A binder for this site on a flavodoxin-like domain-containing protein from Bacillota had to reconcile two kinds of chemistry. Aromatic and aliphatic side chains on the target's helices and loops offered nonpolar surface to cover, but they lay among lysines, arginines and carboxylates, which are costly to shield from water without a polar partner.

The target sequence was: MLKKLNINLEVKKMKIAIIFDSCTGNTEKVALSIQEACQNEEIVCFKDSQKIEEADLIFLGTWVDKGNCSIKIQNILKTLKNKKIAFFATAGFGDSQEYYDKLANRFDSFVDSSNQILGHYFCQGKMPLTVRERYIKMIHEHPEDKNLKVSLDNFDKALLHPDQNDLKNAKDYALNILNQLK

The starting design, a helical minibinder of 70 residues, was: GPPETPDELMEYMMDVLQNSGLSGDEFMELLYKVLKNSLLSDFEQPEVMAQLMEALTRHEEEQARLEAQQ

A model of the two together, with the target as the first chain:
Amino acid sequence: MLKKLNINLEVKKMKIAIIFDSCTGNTEKVALSIQEACQNEEIVCFKDSQKIEEADLIFLGTWVDKGNCSIKIQNILKTLKNKKIAFFATAGFGDSQEYYDKLANRFDSFVDSSNQILGHYFCQGKMPLTVRERYIKMIHEHPEDKNLKVSLDNFDKALLHPDQNDLKNAKDYALNILNQLK
Amino acid sequence: GPPETPDELMEYMMDVLQNSGLSGDEFMELLYKVLKNSLLSDFEQPEVMAQLMEALTRHEEEQARLEAQQ
């Protein structure tokens, strides 16, 4: 009697949490691209953390708040044990890899050693237009301070971010994290 | 003494914003002086400045809204 092996190997869906703090919507745009990357998985949290304990993988997103992850994200990190964590963030200032590496180290310092950090994704995020007007005023009042002009140039550089390339890179980042775990 | 952390500086300037009655220009000049005298790093100062500029904008919008209701 011939047995017909009809194995329909289904890839087990991961339970994904996508939890983020977004002040002006920049980080939420990135979170939506990560959500798209995870569309074939079971998303148990999006934005809030109510079902975070069910998650196999946690994407934690923050705007860069005073050179660090926001207080909301810090508080969530305090509660996490034995989880897989992937960070994403938007920064209004700076875009160098050196700066992003410093931010990543600061974020990692909140993570209990029982957790596994899988990566960090950073992109620029626009600041409100009123900030530009204030930089211009400050430059008029302190023309000797060249760092104010640097800050204005940074504002203008970030104005279009997160852009479509940033969102594509966020999706690719999330897909790469998922592939590492399969 | 001078603020050593972004949180200390932010707390101080937010109290000033809510309680001092300074104009936006006066607030910005105080913020500039406080940052220049702070112990914050070159990475911390521009971010704190930008966040407090945003807070000032939200504060001014709220005050304008309240005045329009009177």

Each candidate carried one mutation and was compared with the parent, the best design up to that point. All structures and effects described here came from a model's prediction and assessment of the interface, and none was measured.

## Phenylalanine in place of Met53

Met53, on the binder's third helix, lay against the target's Val131, Arg134 and Tyr135, with a backbone hydrogen bond to Arg134. With phenylalanine in its place, the modelled interface improved, and this candidate became the parent. The ring met Arg134, Tyr135 and Met138, while the binder's Met28 and Glu54 gained contacts with Lys137 and Val131, respectively. A broad, rigid side chain probably covered this helical face better than a flexible one.

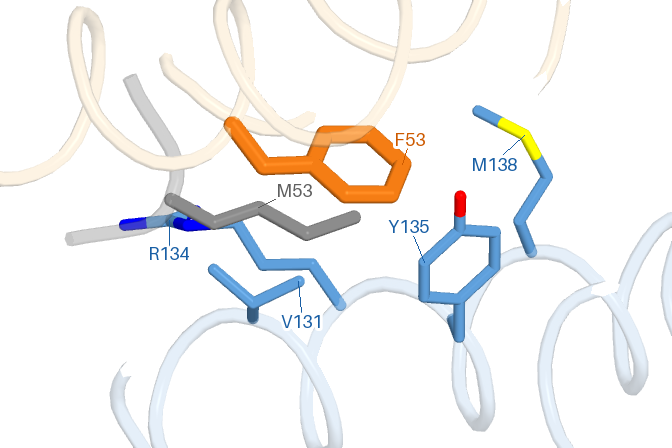
Phenylalanine (orange) in place of Met53 (gray), with the target's Val131, Arg134, Tyr135 and Met138 in blue. Each close-up shows one of several predicted models, with close polar atoms joined by dashes; the discussion ignores those that don't recur across predictions.

## Glutamate in place of Pro6

Pro6, in the binder's first helix, had no consistent contact with the target. Glutamate here left predicted affinity about level, and the parent was retained. The new residue reached the target's Lys66, hydrogen-bonded to the Gly67 backbone and formed a salt bridge with Arg106, while the binder's Met49 lost contact with Met138. That loss, or the cost of desolvating a carboxylate, may have cancelled the gains.

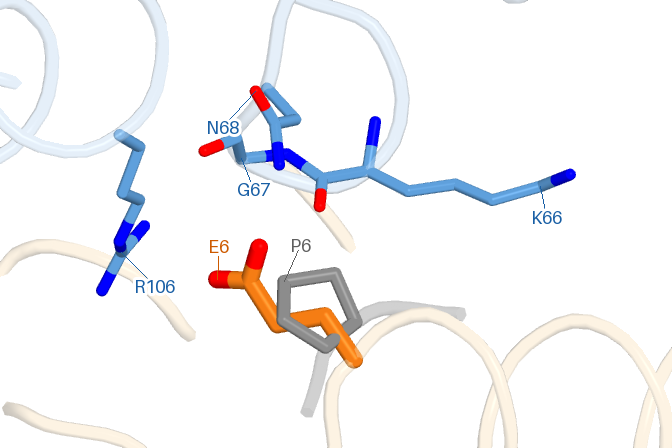
Glutamate in place of Pro6 near the target's Lys66, Gly67 and Arg106, with the old binder superimposed on the new pose.

## Glutamate in place of Asp7

The neighbouring Asp7 only grazed the target's Lys66. Lengthening it to glutamate made the design more likely to bind, by the model, and the mutation was carried forward. The backbones of Glu7 and Lys66 now shared a hydrogen bond, and the binder's Pro6, Phe43 and Glu44 gained contacts with Gly67, Glu98 and Tyr99, respectively. Since the new bond did not involve the side chain, the benefit may have come from a small shift in how the binder sat.

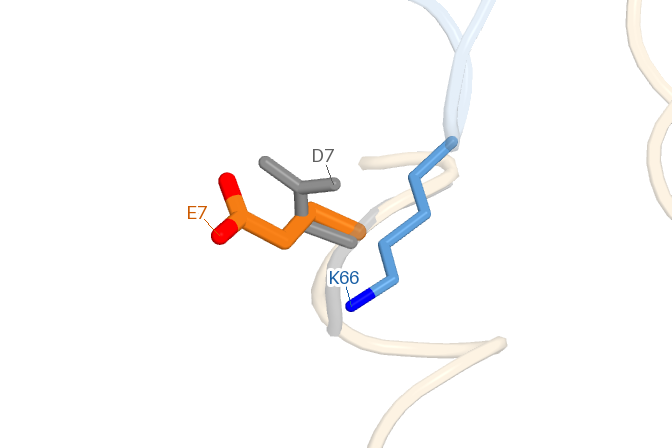
Glutamate in place of Asp7 beside the target's Lys66, with the old binder superimposed on the new pose.

## Tyrosine in place of Leu56

Leu56, on the binder's third helix, rested against the target's Arg134. Predicted affinity fell when it became tyrosine, and the candidate was set aside. Tyrosine still touched Arg134, but the binder's Met28 parted from the target's Met138. The larger ring found no new partner and possibly disturbed the packing nearby.

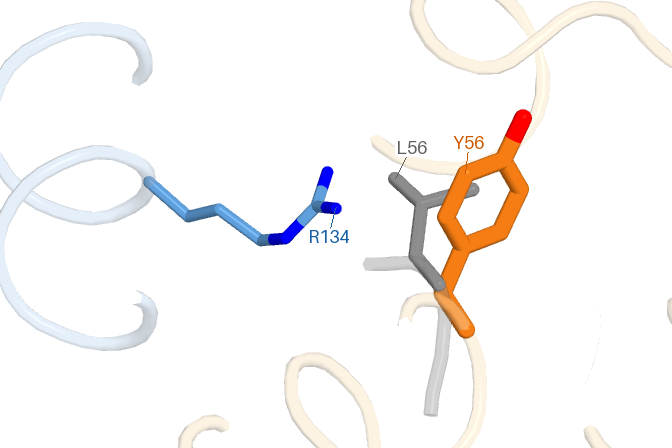
Tyrosine in place of Leu56, shown with the target's Arg134.

## Phenylalanine in place of Glu44

Glu44, early in the same helix, touched the target's Tyr99 and formed salt bridges with Lys102 and Arg106. Phenylalanine made little difference to the modelled interface and was not kept. Its ring contacted all three residues and Gly67. The binder's Glu7 gained bonds to Asn68 and Arg106, while Phe53 lost touch with Val131. New packing and a new partner for Arg106 apparently made up for the lost ion pairs.

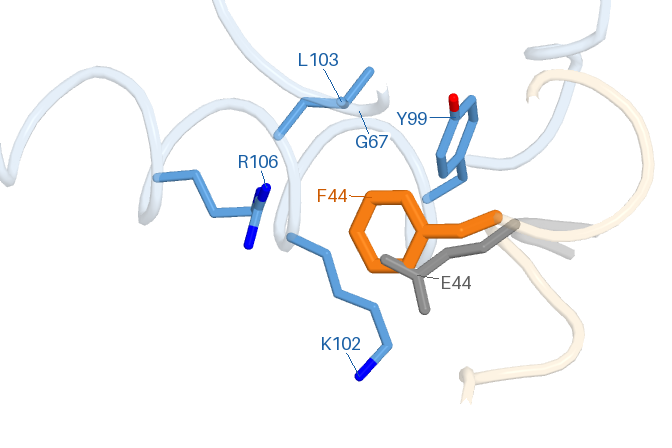
Phenylalanine in place of Glu44, among the target's Gly67, Tyr99, Lys102 and Arg106.

## Threonine in place of Ser41

Ser41, in the loop before the binder's third helix, had no regular partner on the target. The threonine candidate was about as likely to bind, by the model, so the parent stood. Threonine merely brushed the target's Lys102, and the binder's Phe53 lost its Val131 contact. The position seemed too peripheral for an added methyl group to matter.

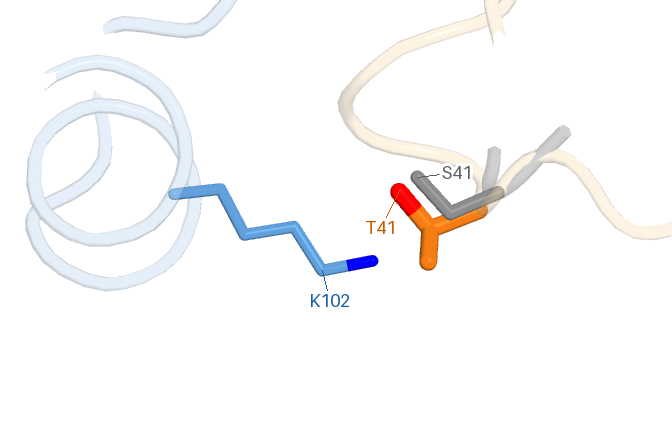
Threonine in place of Ser41, shown with the target's Lys102.

## Tryptophan in place of Glu7

The parent's Glu7 was hydrogen-bonded to the target's Lys66, backbone to backbone. With tryptophan there, the modelled interface deteriorated, and glutamate stayed. The indole lay against the target's Arg106, but the backbone bond disappeared, as did the contacts of the binder's Glu44 with Tyr99 and Glu47 with Ala91. The bulky ring may have undone the seating that glutamate allowed.

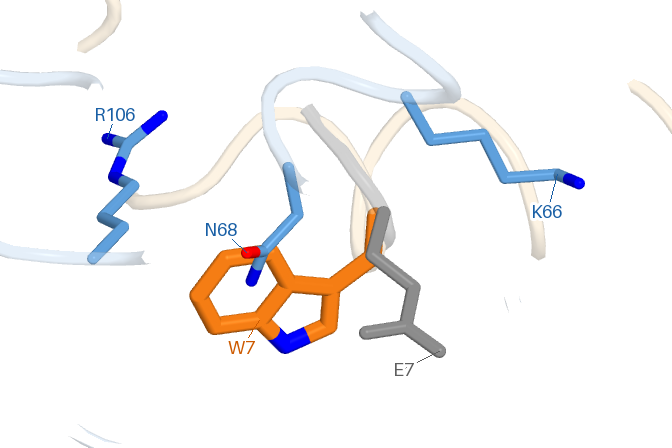
Tryptophan in place of Glu7, near the target's Lys66, Asn68 and Arg106.

## Methionine in place of Glu47

Glu47, on the binder's third helix, sat among the target's Val64, Ala91, Gly92 and Tyr99, hydrogen-bonding to Tyr99 and the Gly92 backbone. Methionine lowered predicted affinity and was dropped. It touched Phe93 and Tyr99 but made neither hydrogen bond. Elsewhere, the binder's Glu7, Met14 and Gln51 gained interactions, while Pro6 and Phe43 lost some. Packing by a flexible thioether probably could not repay the missing polar bonds.

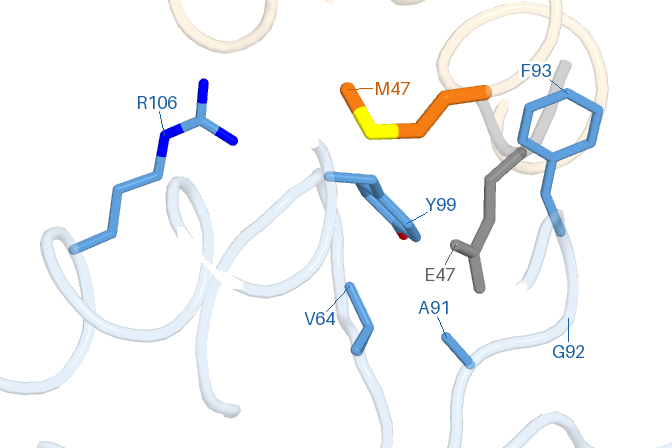
Methionine in place of Glu47, with the target's Val64, Ala91, Gly92, Phe93 and Tyr99.

## Serine in place of Ala50

One turn along the helix, Ala50 touched the target's Tyr135. Predicted affinity held steady with serine, and the parent was unchanged. The hydroxyl group came with a hydrogen bond to Tyr135, and the binder's Phe43 reached Phe93. The new bond perhaps did no more than replace those that serine would make with water.

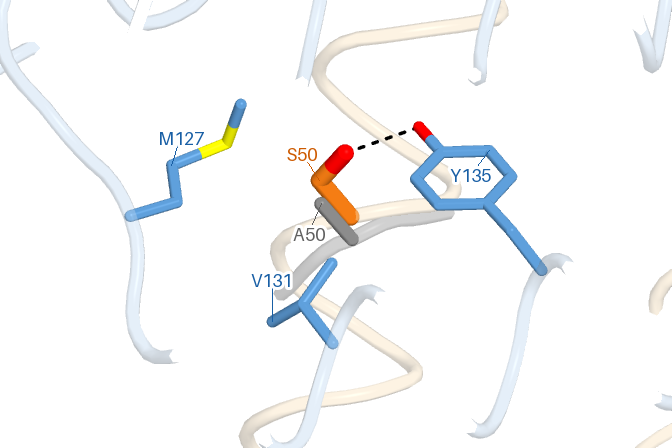
Serine in place of Ala50, near the target's Met127, Val131 and Tyr135.

## Leucine in place of Ala50

The same alanine, beside the target's Tyr135, was next changed to leucine. This candidate was less likely to bind, by the model, and went no further. Leucine reached Met127 as well as Tyr135, but the binder's Glu44, Glu47 and Glu54 lost contacts with Lys102, Ala91 and Pro128, respectively. Given that serine was tolerated, size was the likely difficulty, with leucine holding the helix away from the surface.

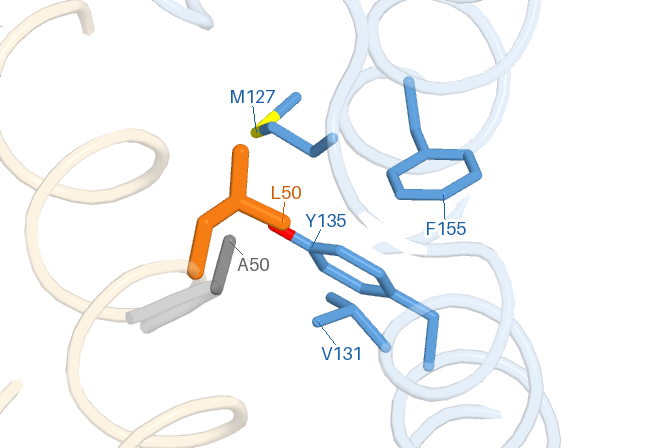
Leucine in place of Ala50, with the target's Met127, Val131, Tyr135 and Phe155.

## Tyrosine in place of Glu47

The binder's Glu47, with its contacts to Val64 and Ala91 and its hydrogen bonds to Gly92 and Tyr99, was now exchanged for tyrosine. The modelled interface was about as good as before, and glutamate remained. Like methionine, tyrosine touched the target's Phe93 and Tyr99 without those bonds, and the binder's Phe53 gained a backbone hydrogen bond to Arg134. Packing between aromatic rings may have compensated where methionine could not.

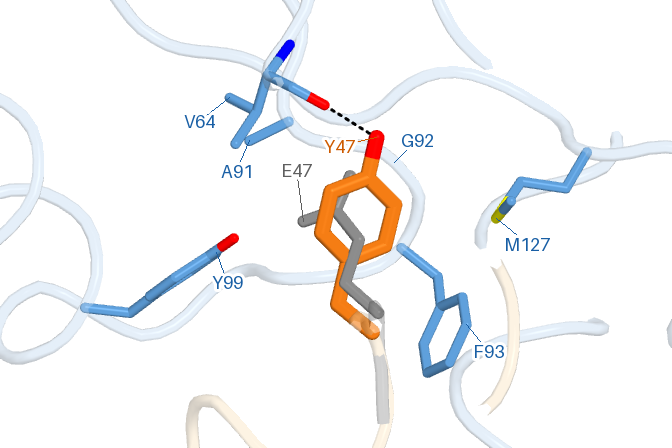
Tyrosine in place of Glu47, among the target's Val64, Ala91, Gly92, Phe93 and Tyr99.

## Methionine in place of Pro46

Pro46, in the binder's third helix, contacted the target's Phe93 and Ser151, and its backbone hydrogen-bonded to Tyr135. With methionine, predicted affinity rose sharply, and the candidate became the parent. Met46 kept Phe93 and extended to Asn147 and Val150. The binder's Glu7 gained a salt bridge with Arg106 and Met10 reached Gly67, although Pro6 and Phe43 lost contacts. The longer nonpolar side chain probably filled this patch better, and removing a proline may also have relaxed the helix.

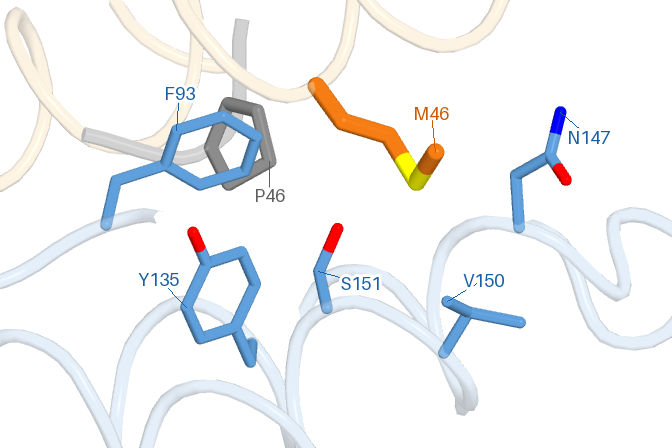
Methionine in place of Pro46, with the target's Phe93, Tyr135, Asn147, Val150 and Ser151.

## Lysine in place of Glu29

Glu29, on the binder's second helix, hydrogen-bonded to the target's His142 but lay near the like charge of Glu141. Reversing the charge with lysine scarcely moved predicted affinity, so the parent was kept. Lysine made only marginal contact with Glu141 and lost the bond to His142. Relief from repulsion and loss of the hydrogen bond plausibly balanced.

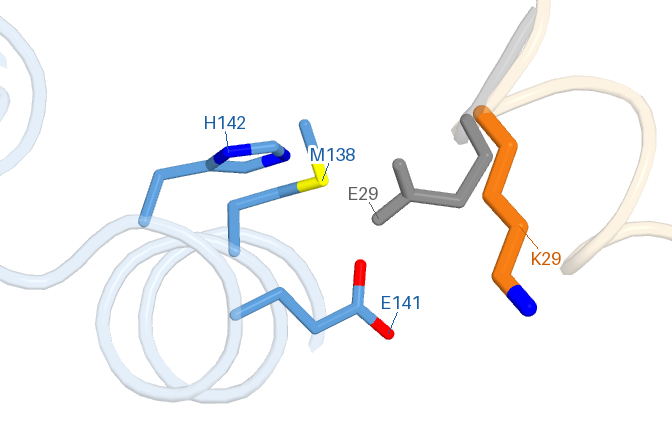
Lysine in place of Glu29, near the target's Met138, Glu141 and His142.

## Tyrosine in place of Glu60

Glu60, late in the binder's third helix, formed a salt bridge with the target's Arg134. The modelled interface deteriorated severely with tyrosine, which was rejected. The ring hardly reached Arg134, and the binder's Glu7, Met10 and Thr57 lost packing against Arg106, Gly67 and Pro128, respectively. The ion pair appeared to anchor this end of the helix in a way that a neutral ring could not.

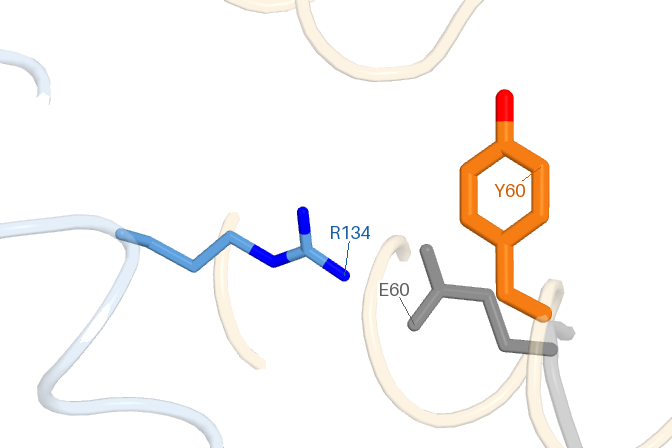
Tyrosine in place of Glu60, shown with the target's Arg134.

## Serine in place of Gln51

Gln51, midway along the same helix, lay against the target's Lys66 and Gly67 and hydrogen-bonded to their backbone. Shortening it to serine left the design about equally likely to bind, by the model, and the parent stayed. Serine retained only a contact with Lys66, and the binder's Met10 drew away from Gly67. The glutamine's hydrogen bonds therefore seemed to bring little net benefit.

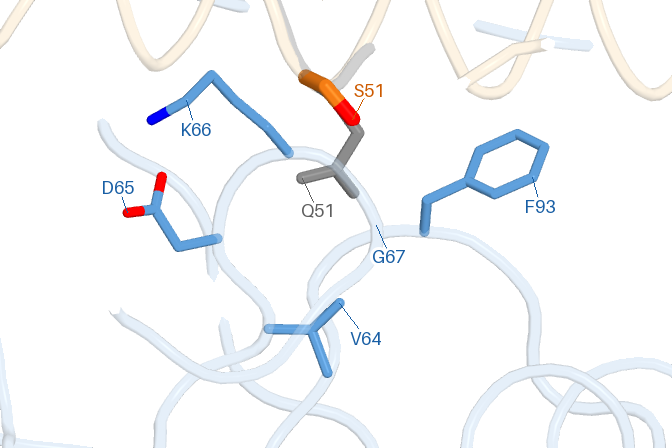
Serine in place of Gln51, with the target's Val64, Asp65, Lys66, Gly67 and Phe93.

## Proline in place of Asp42

Asp42, at the start of the binder's third helix, touched and hydrogen-bonded to the target's Asn147. Predicted affinity fell steeply with proline, and the mutation was discarded. Proline only skimmed Asn147. The binder's Glu7, Met10 and Thr57 lost packing contacts, although Met28 reached Lys137 and Glu44 paired with Lys102. The missing hydrogen bond was a likely cause, perhaps compounded by proline's constraint on the backbone.

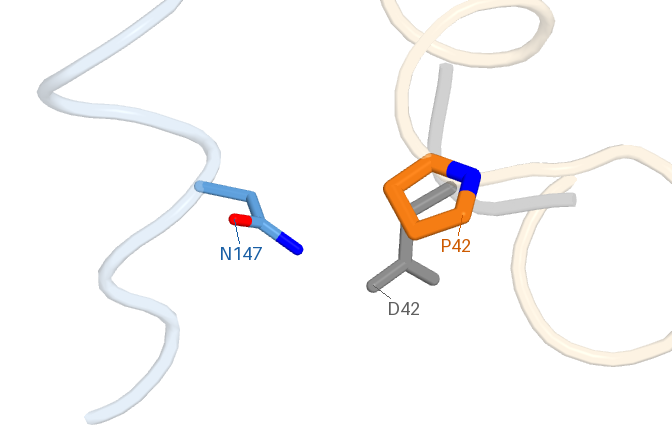
Proline in place of Asp42, beside the target's Asn147.

## The best design and the preferences of the site

The best design combined phenylalanine in place of Met53, glutamate in place of Asp7 and methionine in place of Pro46. By the model, it was far more likely to bind than the starting design, and its interface was predicted with confidence.

Its sequence was: GPPETPEELMEYMMDVLQNSGLSGDEFMELLYKVLKNSLLSDFEQMEVMAQLFEALTRHEEEQARLEAQQ

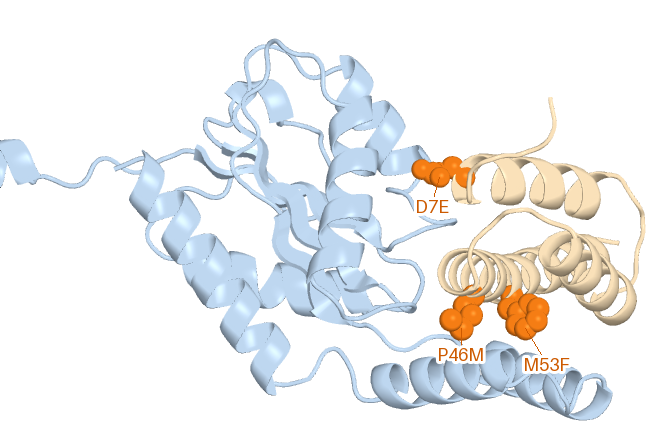
The whole final complex, with the target in pale blue, the binder in pale orange and the side chains that differ from the start as orange spheres.

The predictions favored an interface carried chiefly by the binder's third helix, with nonpolar packing flanked by polar anchors. Position 46 was best served by a long nonpolar side chain reaching the target's Phe93 and Val150, and position 53 by an aromatic ring against Arg134, Tyr135 and Met138. On either side, the model preferred to keep Asp42 bonded to the target's Asn147 and Glu60 paired with Arg134, although each was compared with only one alternative. On the binder's first helix, position 7 favored glutamate, which finally paired with Arg106, over aspartate or tryptophan. Tyr32 and Lys36 on the second helix engaged the target's Asp145, but their importance went untested.

The predictions also favored a small residue at binder position 50, leucine over tyrosine at 56, and glutamate or tyrosine over methionine at 47. Positions 6, 29, 41, 44 and 51 accepted the mutations tried without benefit, so added contacts alone were a poor guide. The changes to avoid, by the model, were extra bulk at 7, 50 and 56 and, above all, giving up the acidic anchors for proline at 42 or tyrosine at 60.